# Nanobody variants against a bacterial polymerase nucleotidyl transferase domain-containing protein

Target, a bacterial polymerase nucleotidyl transferase domain-containing protein: MAKARQEIKRIIKRYAIELEKLGIITKKIMIYGSYAKGHPREGSDIDLLVISEDFKGRNLRERLEILGLAAGRVFEPIEARGYTEEEIIDKERGSFLDEIVTNGIAVSL

Starting nanobody, numbered sequentially along the chain: QLQLVESGGGLVQAGGSMRLSCAASRNIRDYVVGWHRQAPGKQRELVAKILGVTPDYADSVKGRFTISRDNTKNTVYLQMNSLKVEDTAVYYCAALHLGSTRMYWGQGTQVTVSS

Backbone model:
Amino acid sequence: MAKARQEIKRIIKRYAIELEKLGIITKKIMIYGSYAKGHPREGSDIDLLVISEDFKGRNLRERLEILGLAAGRVFEPIEARGYTEEEIIDKERGSFLDEIVTNGIAVSL
Amino acid sequence: QLQLVESGGGLVQAGGSMRLSCAASRNIRDYVVGWHRQAPGKQRELVAKILGVTPDYADSVKGRFTISRDNTKNTVYLQMNSLKVEDTAVYYCAALHLGSTRMYWGQGTQVTVSS
């Protein structure tokens, strides 16, 4: 059975706490993918866009390692991508990132 | 690709004990492993997980359930003692690969606790 919206928000709050323990203070988290579209299936990944200035100076591999360790600590199938606010502002129209920012669901932290 | 197969579920009276096993198709050293459960009409919830040597438990099962792993058999166990009717659920073995964040699930095993 897919998780309800309130449970997803609770999971994301725990994820943000684990990221903070690893040195990533989240400015904003967006849900995208099947949970944002309202059609999640059992076993669906929780697709997240994490915006934090603490990603500055970290390459893709370093970001994924931190994001993955936090997912492991929460023990949920979180597939996250991390960007700085500047990278979000500089996104190309019609890009994957633009689609997430336009159509994703922001989570209150 | 990781396959997980649960065993050990069944019917048990309240106050009783049961041990669930989860056989993994390959070495699980680099995984967080654990158990979730889903009671009828409820969301799937975490029961217990183990990261390295550190277990963690849902408050509702602390002191009654014990998670362990046998590295030589690639197997995860859940010892369930002092079972309550509220523990009735399908129990799923799960493993999350730390590097890729890919999560794998077993098919589930039914645990039914009768009063």

All structures and binding outcomes described here came from computation rather than experiment.

## Step 1: Gly34Phe

Gly34Phe put an aromatic ring in the nanobody's CDR1, where glycine had only grazed target Phe75. The mutation was predicted to be strongly deleterious, and the starting design remained the running best. The variant could not be placed reliably on the target. Glycine has no side chain, so it probably left room that Phe75 needed.

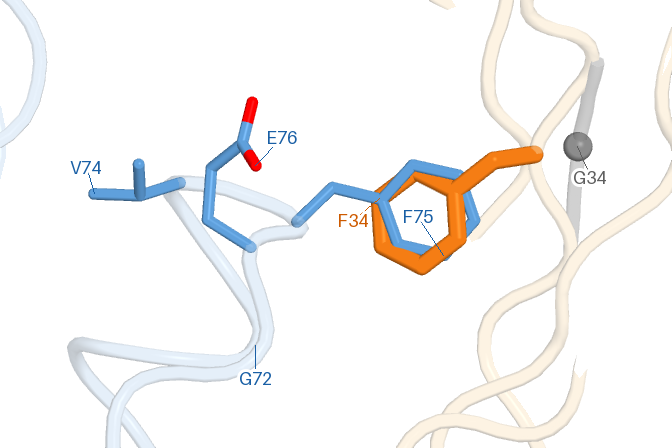
Gly34Phe laid onto the earlier pose near target Gly72, Phe75 and Glu76, with the old residue gray, the new one orange and target residues blue. The close-ups each come from a single predicted structure, whose polar contacts are dashed; the text follows the consensus of the predictions, so the two can differ.

## Step 2: Leu98Tyr + Met103Asp

Both mutations lay in CDR3. Leu98 brushed target Gly68, Leu69 and Gly72, while Met103 rested against target Phe75, Glu76 and Pro77. Predicted affinity fell sharply, and the pair was dropped. No dependable binding geometry emerged. Aspartate may have been ill suited to a nonpolar patch beside the acidic Glu76, but the two mutations' effects could not be separated.

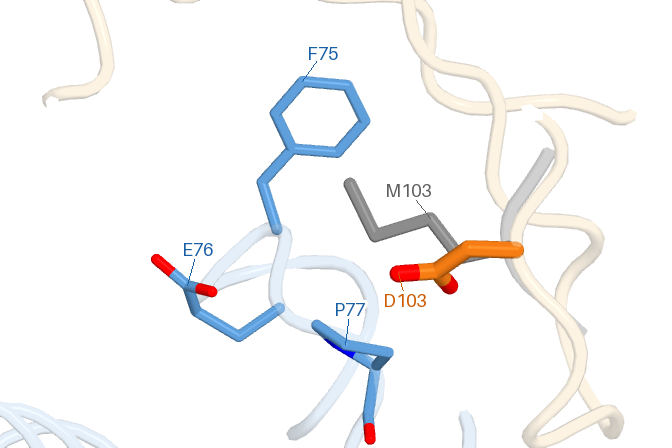
Met103Asp superimposed on the earlier pose, with target Phe75, Glu76 and Pro77.

## Step 3: Leu51Glu + Ala95Trp

Leu51 in CDR2, which lightly touched target Arg73, became glutamate, and Ala95 in CDR3, at the edge of target Phe75, became tryptophan. Together they were predicted to destabilize the complex severely, and neither was kept. The model was too uncertain to show new contacts. Crowding by tryptophan and the loss of leucine's nonpolar surface were both plausible causes.

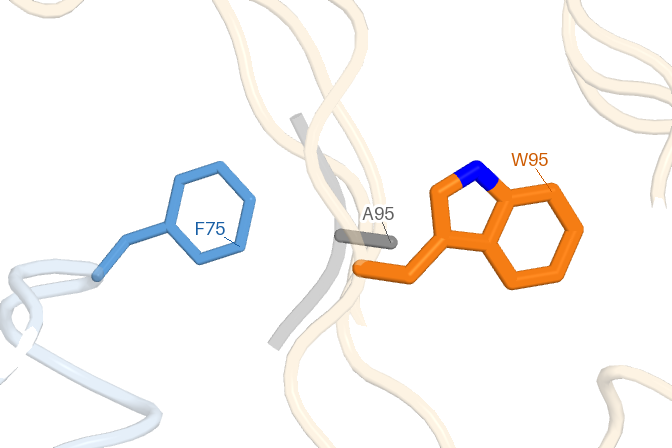
Ala95Trp beside target Phe75.

## Step 4: Ser100Thr

Ser100Thr added a methyl group to a CDR3 residue that had no consistent contact with the target. It was predicted to be beneficial, and the variant became the running best. Threonine made no lasting contact either, so the contacts did not explain the gain. Its branched side chain may have restricted the loop's shape.

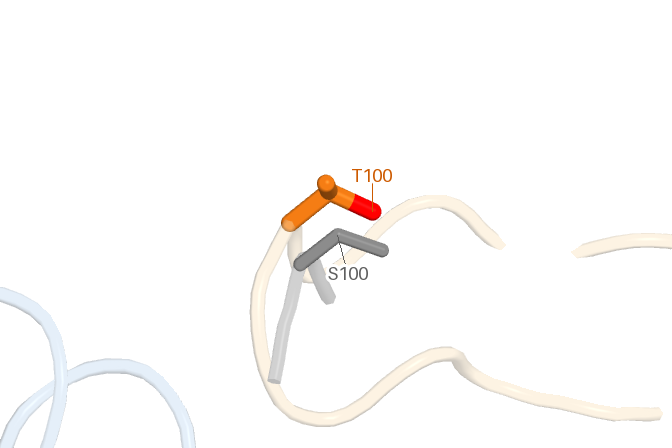
Ser100Thr, with no target residue near enough to be drawn.

## Step 5: Gly34Tyr + Leu96Tyr

Tyrosines replaced Gly34 in CDR1, which skimmed target Phe75, and Leu96 in CDR3, which lay against target Phe75 and Glu76. The combination was expected to hurt binding greatly, leaving the running best unchanged. No convincing complex was modelled. The rings probably crowded the space around Phe75, and step 1 suggested that bulk at position 34 could have been enough.

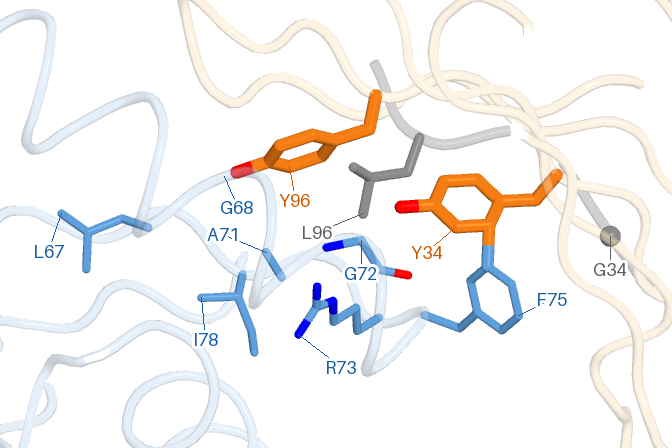
Gly34Tyr + Leu96Tyr, with target residues including Ala71, Gly72 and Phe75.

## Step 6: Leu96Lys

Leu96Lys changed only the CDR3 leucine lying against target Phe75 and Glu76. The mutation was predicted to impair binding severely and was discarded. The variant had no reliable bound position. Although lysine could in principle pair with Glu76, the cost of burying a charge beside Phe75 probably outweighed any attraction.

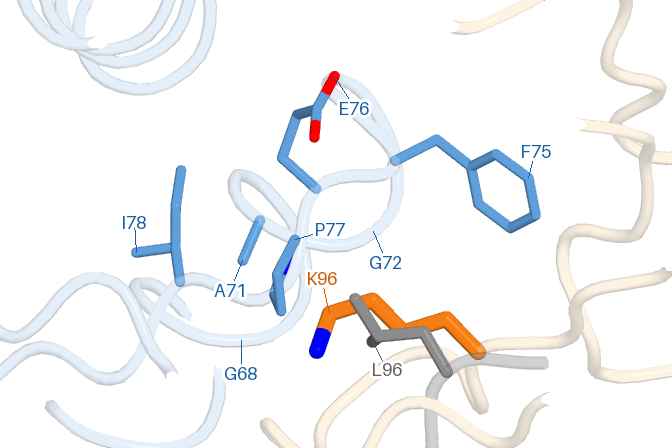
Leu96Lys among target residues including Ala71, Phe75, Glu76 and Pro77.

## Step 7: Gly99Leu

Gly99Leu gave a hydrophobic side chain to a CDR3 position that had no regular partner on the target. Predicted affinity rose sharply, and the mutation joined Ser100Thr in the running best.

Leu99 packed against Leu64 and Glu65 in a target helix, probably burying more nonpolar surface. Elsewhere, nanobody Leu51 settled against target Leu69 and Arg73, and Thr101 gained packing with target Ile78 while losing it with Gly68. The salt bridge from framework Arg44 to target Glu42 disappeared, which suggested that it was dispensable.

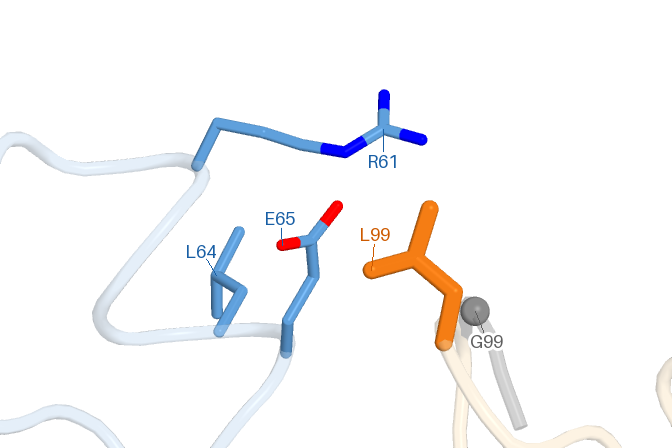
Gly99Leu with target Arg61, Leu64 and Glu65.

## Step 8: Val32Thr + Gly52Tyr

Val32 in CDR1, which sat against target Gly72 and Phe75, became threonine. Gly52 in CDR2, which lacked a stable target contact, became tyrosine. The pair was predicted to improve binding, and both were carried forward.

Thr32 preserved valine's packing and added a hydrogen bond to the backbone of Gly72, whereas Tyr52 only brushed target Leu69. Nanobody Leu99 also reached target Arg61, while Lys49 and Leu98 lost their packing against target Arg73 and Leu69, respectively. Threonine offers a hydroxyl in nearly the shape of valine, which made the hydrogen bond a plausible contributor, but neither mutation was tested alone.

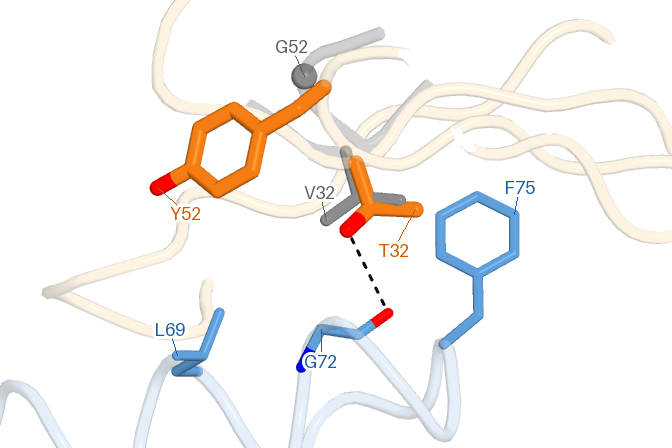
Val32Thr + Gly52Tyr with target Leu69, Gly72 and Phe75.

## Step 9: Thr101Tyr

Thr101Tyr enlarged a CDR3 residue that nestled against target Ala71 and Ile78 and hydrogen-bonded to the Ile78 backbone. It was predicted to be highly deleterious and was not retained. Tyrosine contacted target Gly68, Ile78 and Glu79, but the hydrogen bond was gone, and nanobody Leu99 lost its packing with target Arg61, Leu64 and Glu65. The ring probably displaced the loop, showing how a mutation can cost a neighbor its contacts.

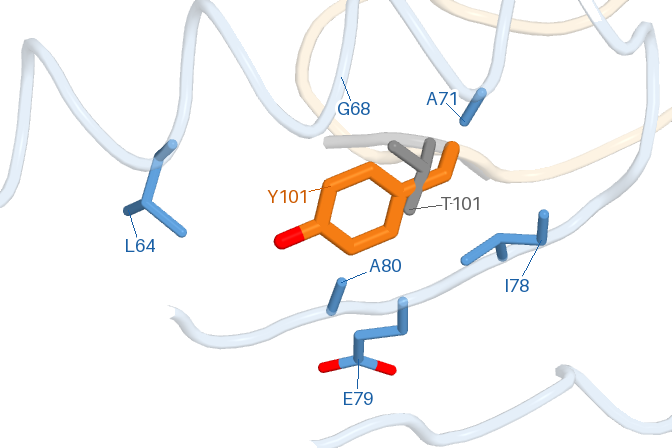
Thr101Tyr with target residues including Gly68, Ala71, Ile78 and Glu79.

## Step 10: Leu99Pro

Leu99Pro replaced the CDR3 side chain that spanned target Arg61, Leu64 and Glu65. Predicted affinity fell, so leucine stayed. Proline held no persistent contact, and nanobody Leu51 lost its packing against target Leu69. The compact ring probably could not reach the helix, and it may also have constrained the loop unfavorably.

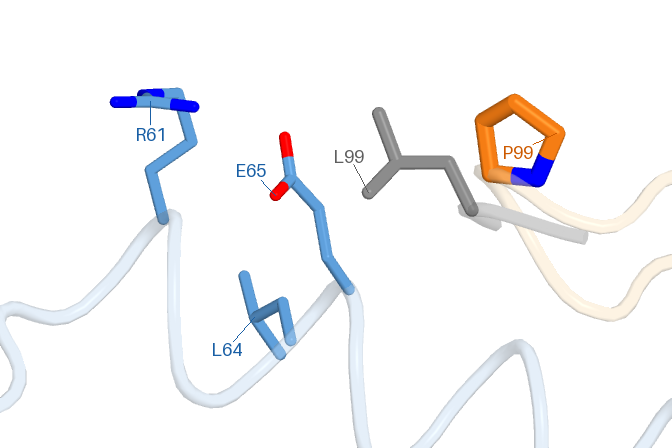
Leu99Pro with target Arg61, Leu64 and Glu65.

## Step 11: Leu51Phe

Leu51Phe exchanged one hydrophobic residue for another in CDR2, where leucine leaned on target Leu69 and Arg73. The exchange was predicted to destabilize the complex greatly and was rejected. Phenylalanine kept both partners and added target Gly72, so the contacts alone did not account for the loss. A rigid, flat ring may have fitted the helix less comfortably than a branched aliphatic chain.

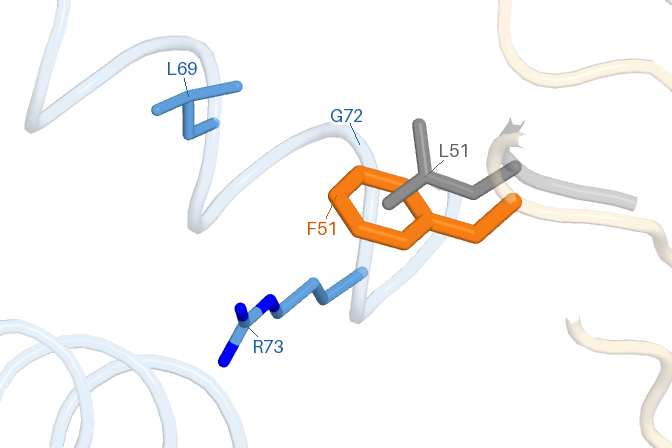
Leu51Phe with target Leu69, Gly72 and Arg73.

## Step 12: Leu98Glu

Leu98Glu introduced a negative charge in CDR3, where leucine made glancing contacts with target Leu64, Glu65, Gly68, Leu69 and Gly72. This was expected to hurt binding badly, and the running best stood. No trustworthy bound arrangement was found. A carboxylate may have been poorly solvated against this largely nonpolar helix face, or repelled by Glu65.

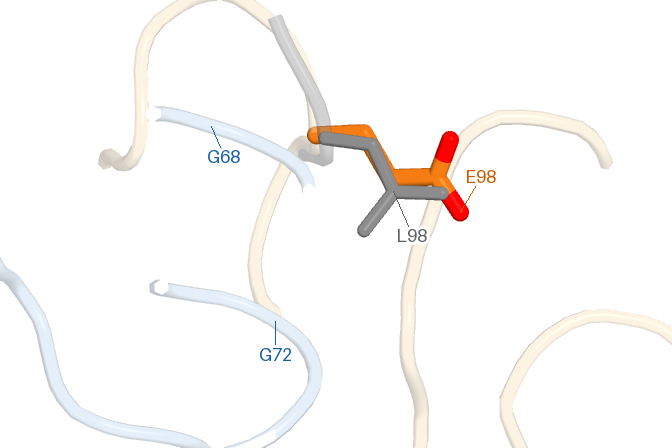
Leu98Glu beside target Gly68 and Gly72.

## Step 13: Arg102Asn

Arg102Asn removed a positive charge from a CDR3 position without a sustained target contact. The mutation was predicted to be neutral and was not adopted. Asparagine likewise found no regular partner, although neighboring Thr101 lost its packing with target Ala71. The side chain at position 102 apparently contributed little.

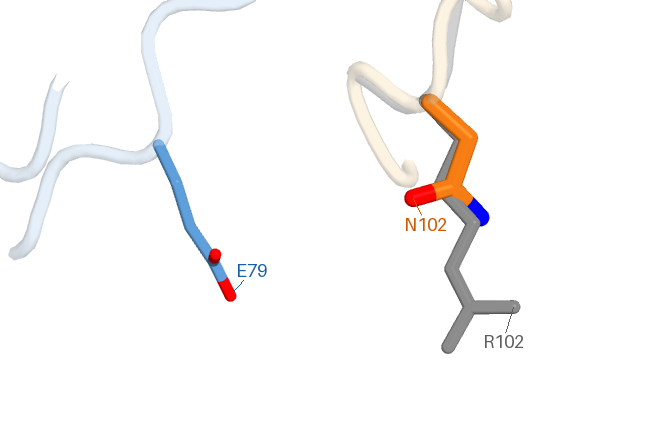
Arg102Asn near target Glu79.

## Step 14: Ala94Val

Ala94Val added two methyl groups at the base of CDR3, where alanine met target Phe75. Predicted affinity was essentially unchanged, and the running best kept alanine. Valine packed against the same ring, suggesting that the site could accept a little more bulk but gained nothing from it.

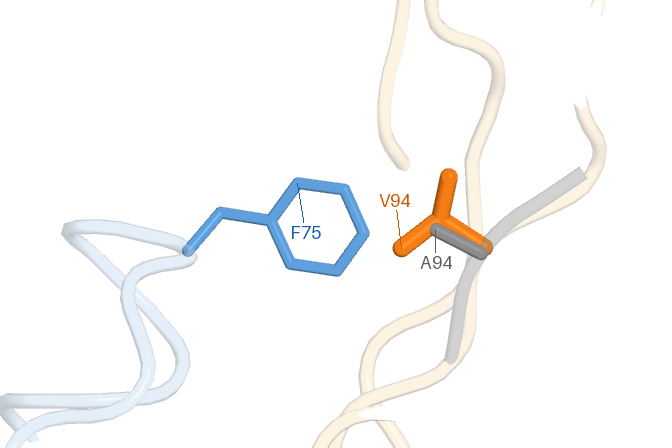
Ala94Val beside target Phe75.

## Step 15: Gly34Gln

Gly34Gln placed a flexible, polar side chain at the CDR1 glycine bordering target Phe75. It was predicted to impair binding severely and was set aside. The modelled complex was unreliable, as it had been with phenylalanine or tyrosine here. Since aromatic and polar replacements fared alike, size was the likeliest shared problem.

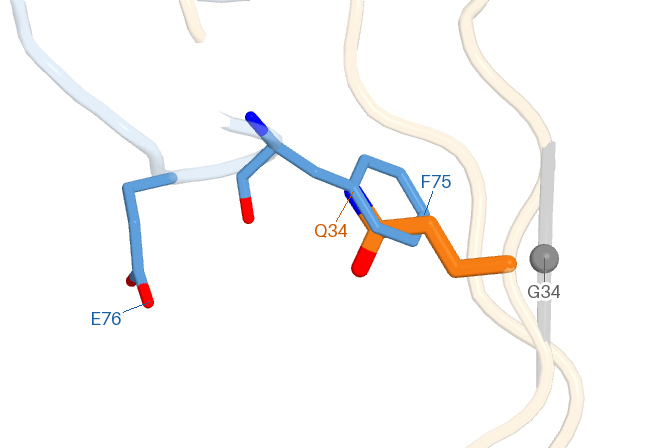
Gly34Gln overlaid on the earlier pose, with target Phe75 and Glu76.

## Step 16: Leu51Tyr

Leu51Tyr put a phenol ring where the CDR2 leucine contacted target Leu69 and Arg73. Predicted affinity fell steeply, and leucine was retained. The variant's placement was too uncertain to assign contacts. Taken with Leu51Phe, the result suggested that aromatic rings fitted this site poorly.

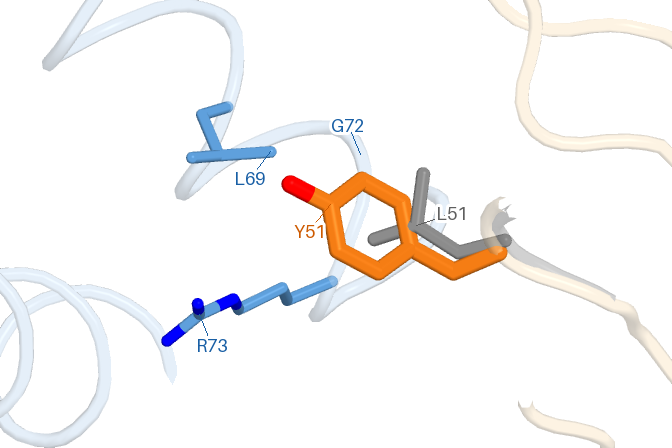
Leu51Tyr overlaid on the earlier pose, with target Leu69, Gly72 and Arg73.

## Step 17: Val33Leu

Val33Leu lengthened a CDR1 residue in marginal contact with target Phe75. The mutation was expected neither to help nor to hurt, and it was not carried forward. Leucine touched Phe75 just as lightly, perhaps because this side chain pointed mainly into the nanobody.

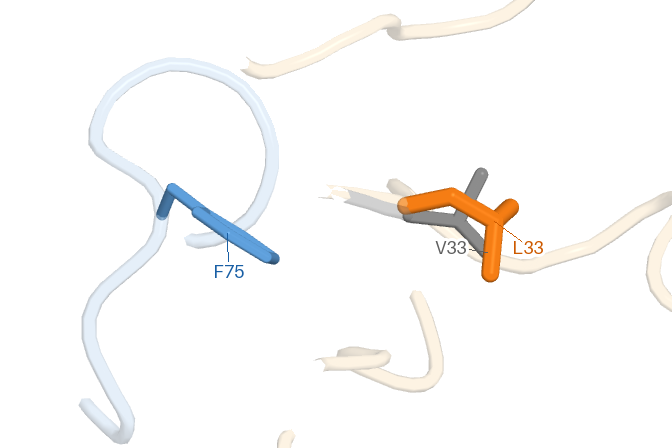
Val33Leu near target Phe75.

## The resulting design: Val32Thr + Gly52Tyr + Gly99Leu + Ser100Thr

The running best from step 8 ranked highest overall. It was predicted to bind far better than the starting nanobody, and its interface was modelled with confidence.

Final sequence: QLQLVESGGGLVQAGGSMRLSCAASRNIRDYTVGWHRQAPGKQRELVAKILYVTPDYADSVKGRFTISRDNTKNTVYLQMNSLKVEDTAVYYCAALHLLTTRMYWGQGTQVTVSS

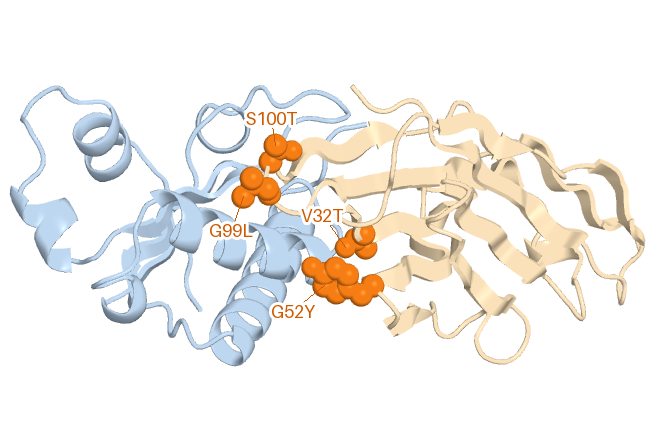
The whole final complex, with the target pale blue, the nanobody pale orange and the side chains that differ from the start as orange spheres.

## What this target wants from a binder

The predictions favored a largely nonpolar pocket around target Phe75, lined by nanobody Thr32, His36, Leu46, Lys49, Ala94, Leu96 and Met103. Glycine was preferred at position 34, probably to leave room for the ring, while position 94 accepted alanine or valine.

Along the target helix, they favored aliphatic side chains: nanobody Leu51 against Leu69 and Arg73, and nanobody Leu99 against Arg61, Leu64 and Glu65. Hydrogen bonds ran from nanobody Thr32, Lys49 and Thr101 to the target backbone at Gly72, Arg73 and Ile78, respectively. Compact threonine was preferred to tyrosine at position 101 and to serine at position 100, while Thr32 and Tyr52 were supported only as a pair.

The predictions argued against bulk at position 34, aromatic rings at 51 and 101, proline at 99, lysine at 96 and glutamate at 98. Leu98Tyr + Met103Asp and Leu51Glu + Ala95Trp were also disfavored, though only as combinations. Overall, they favored a binder that left space for Phe75, covered the adjacent helix with leucines and hydrogen-bonded to the exposed target backbone.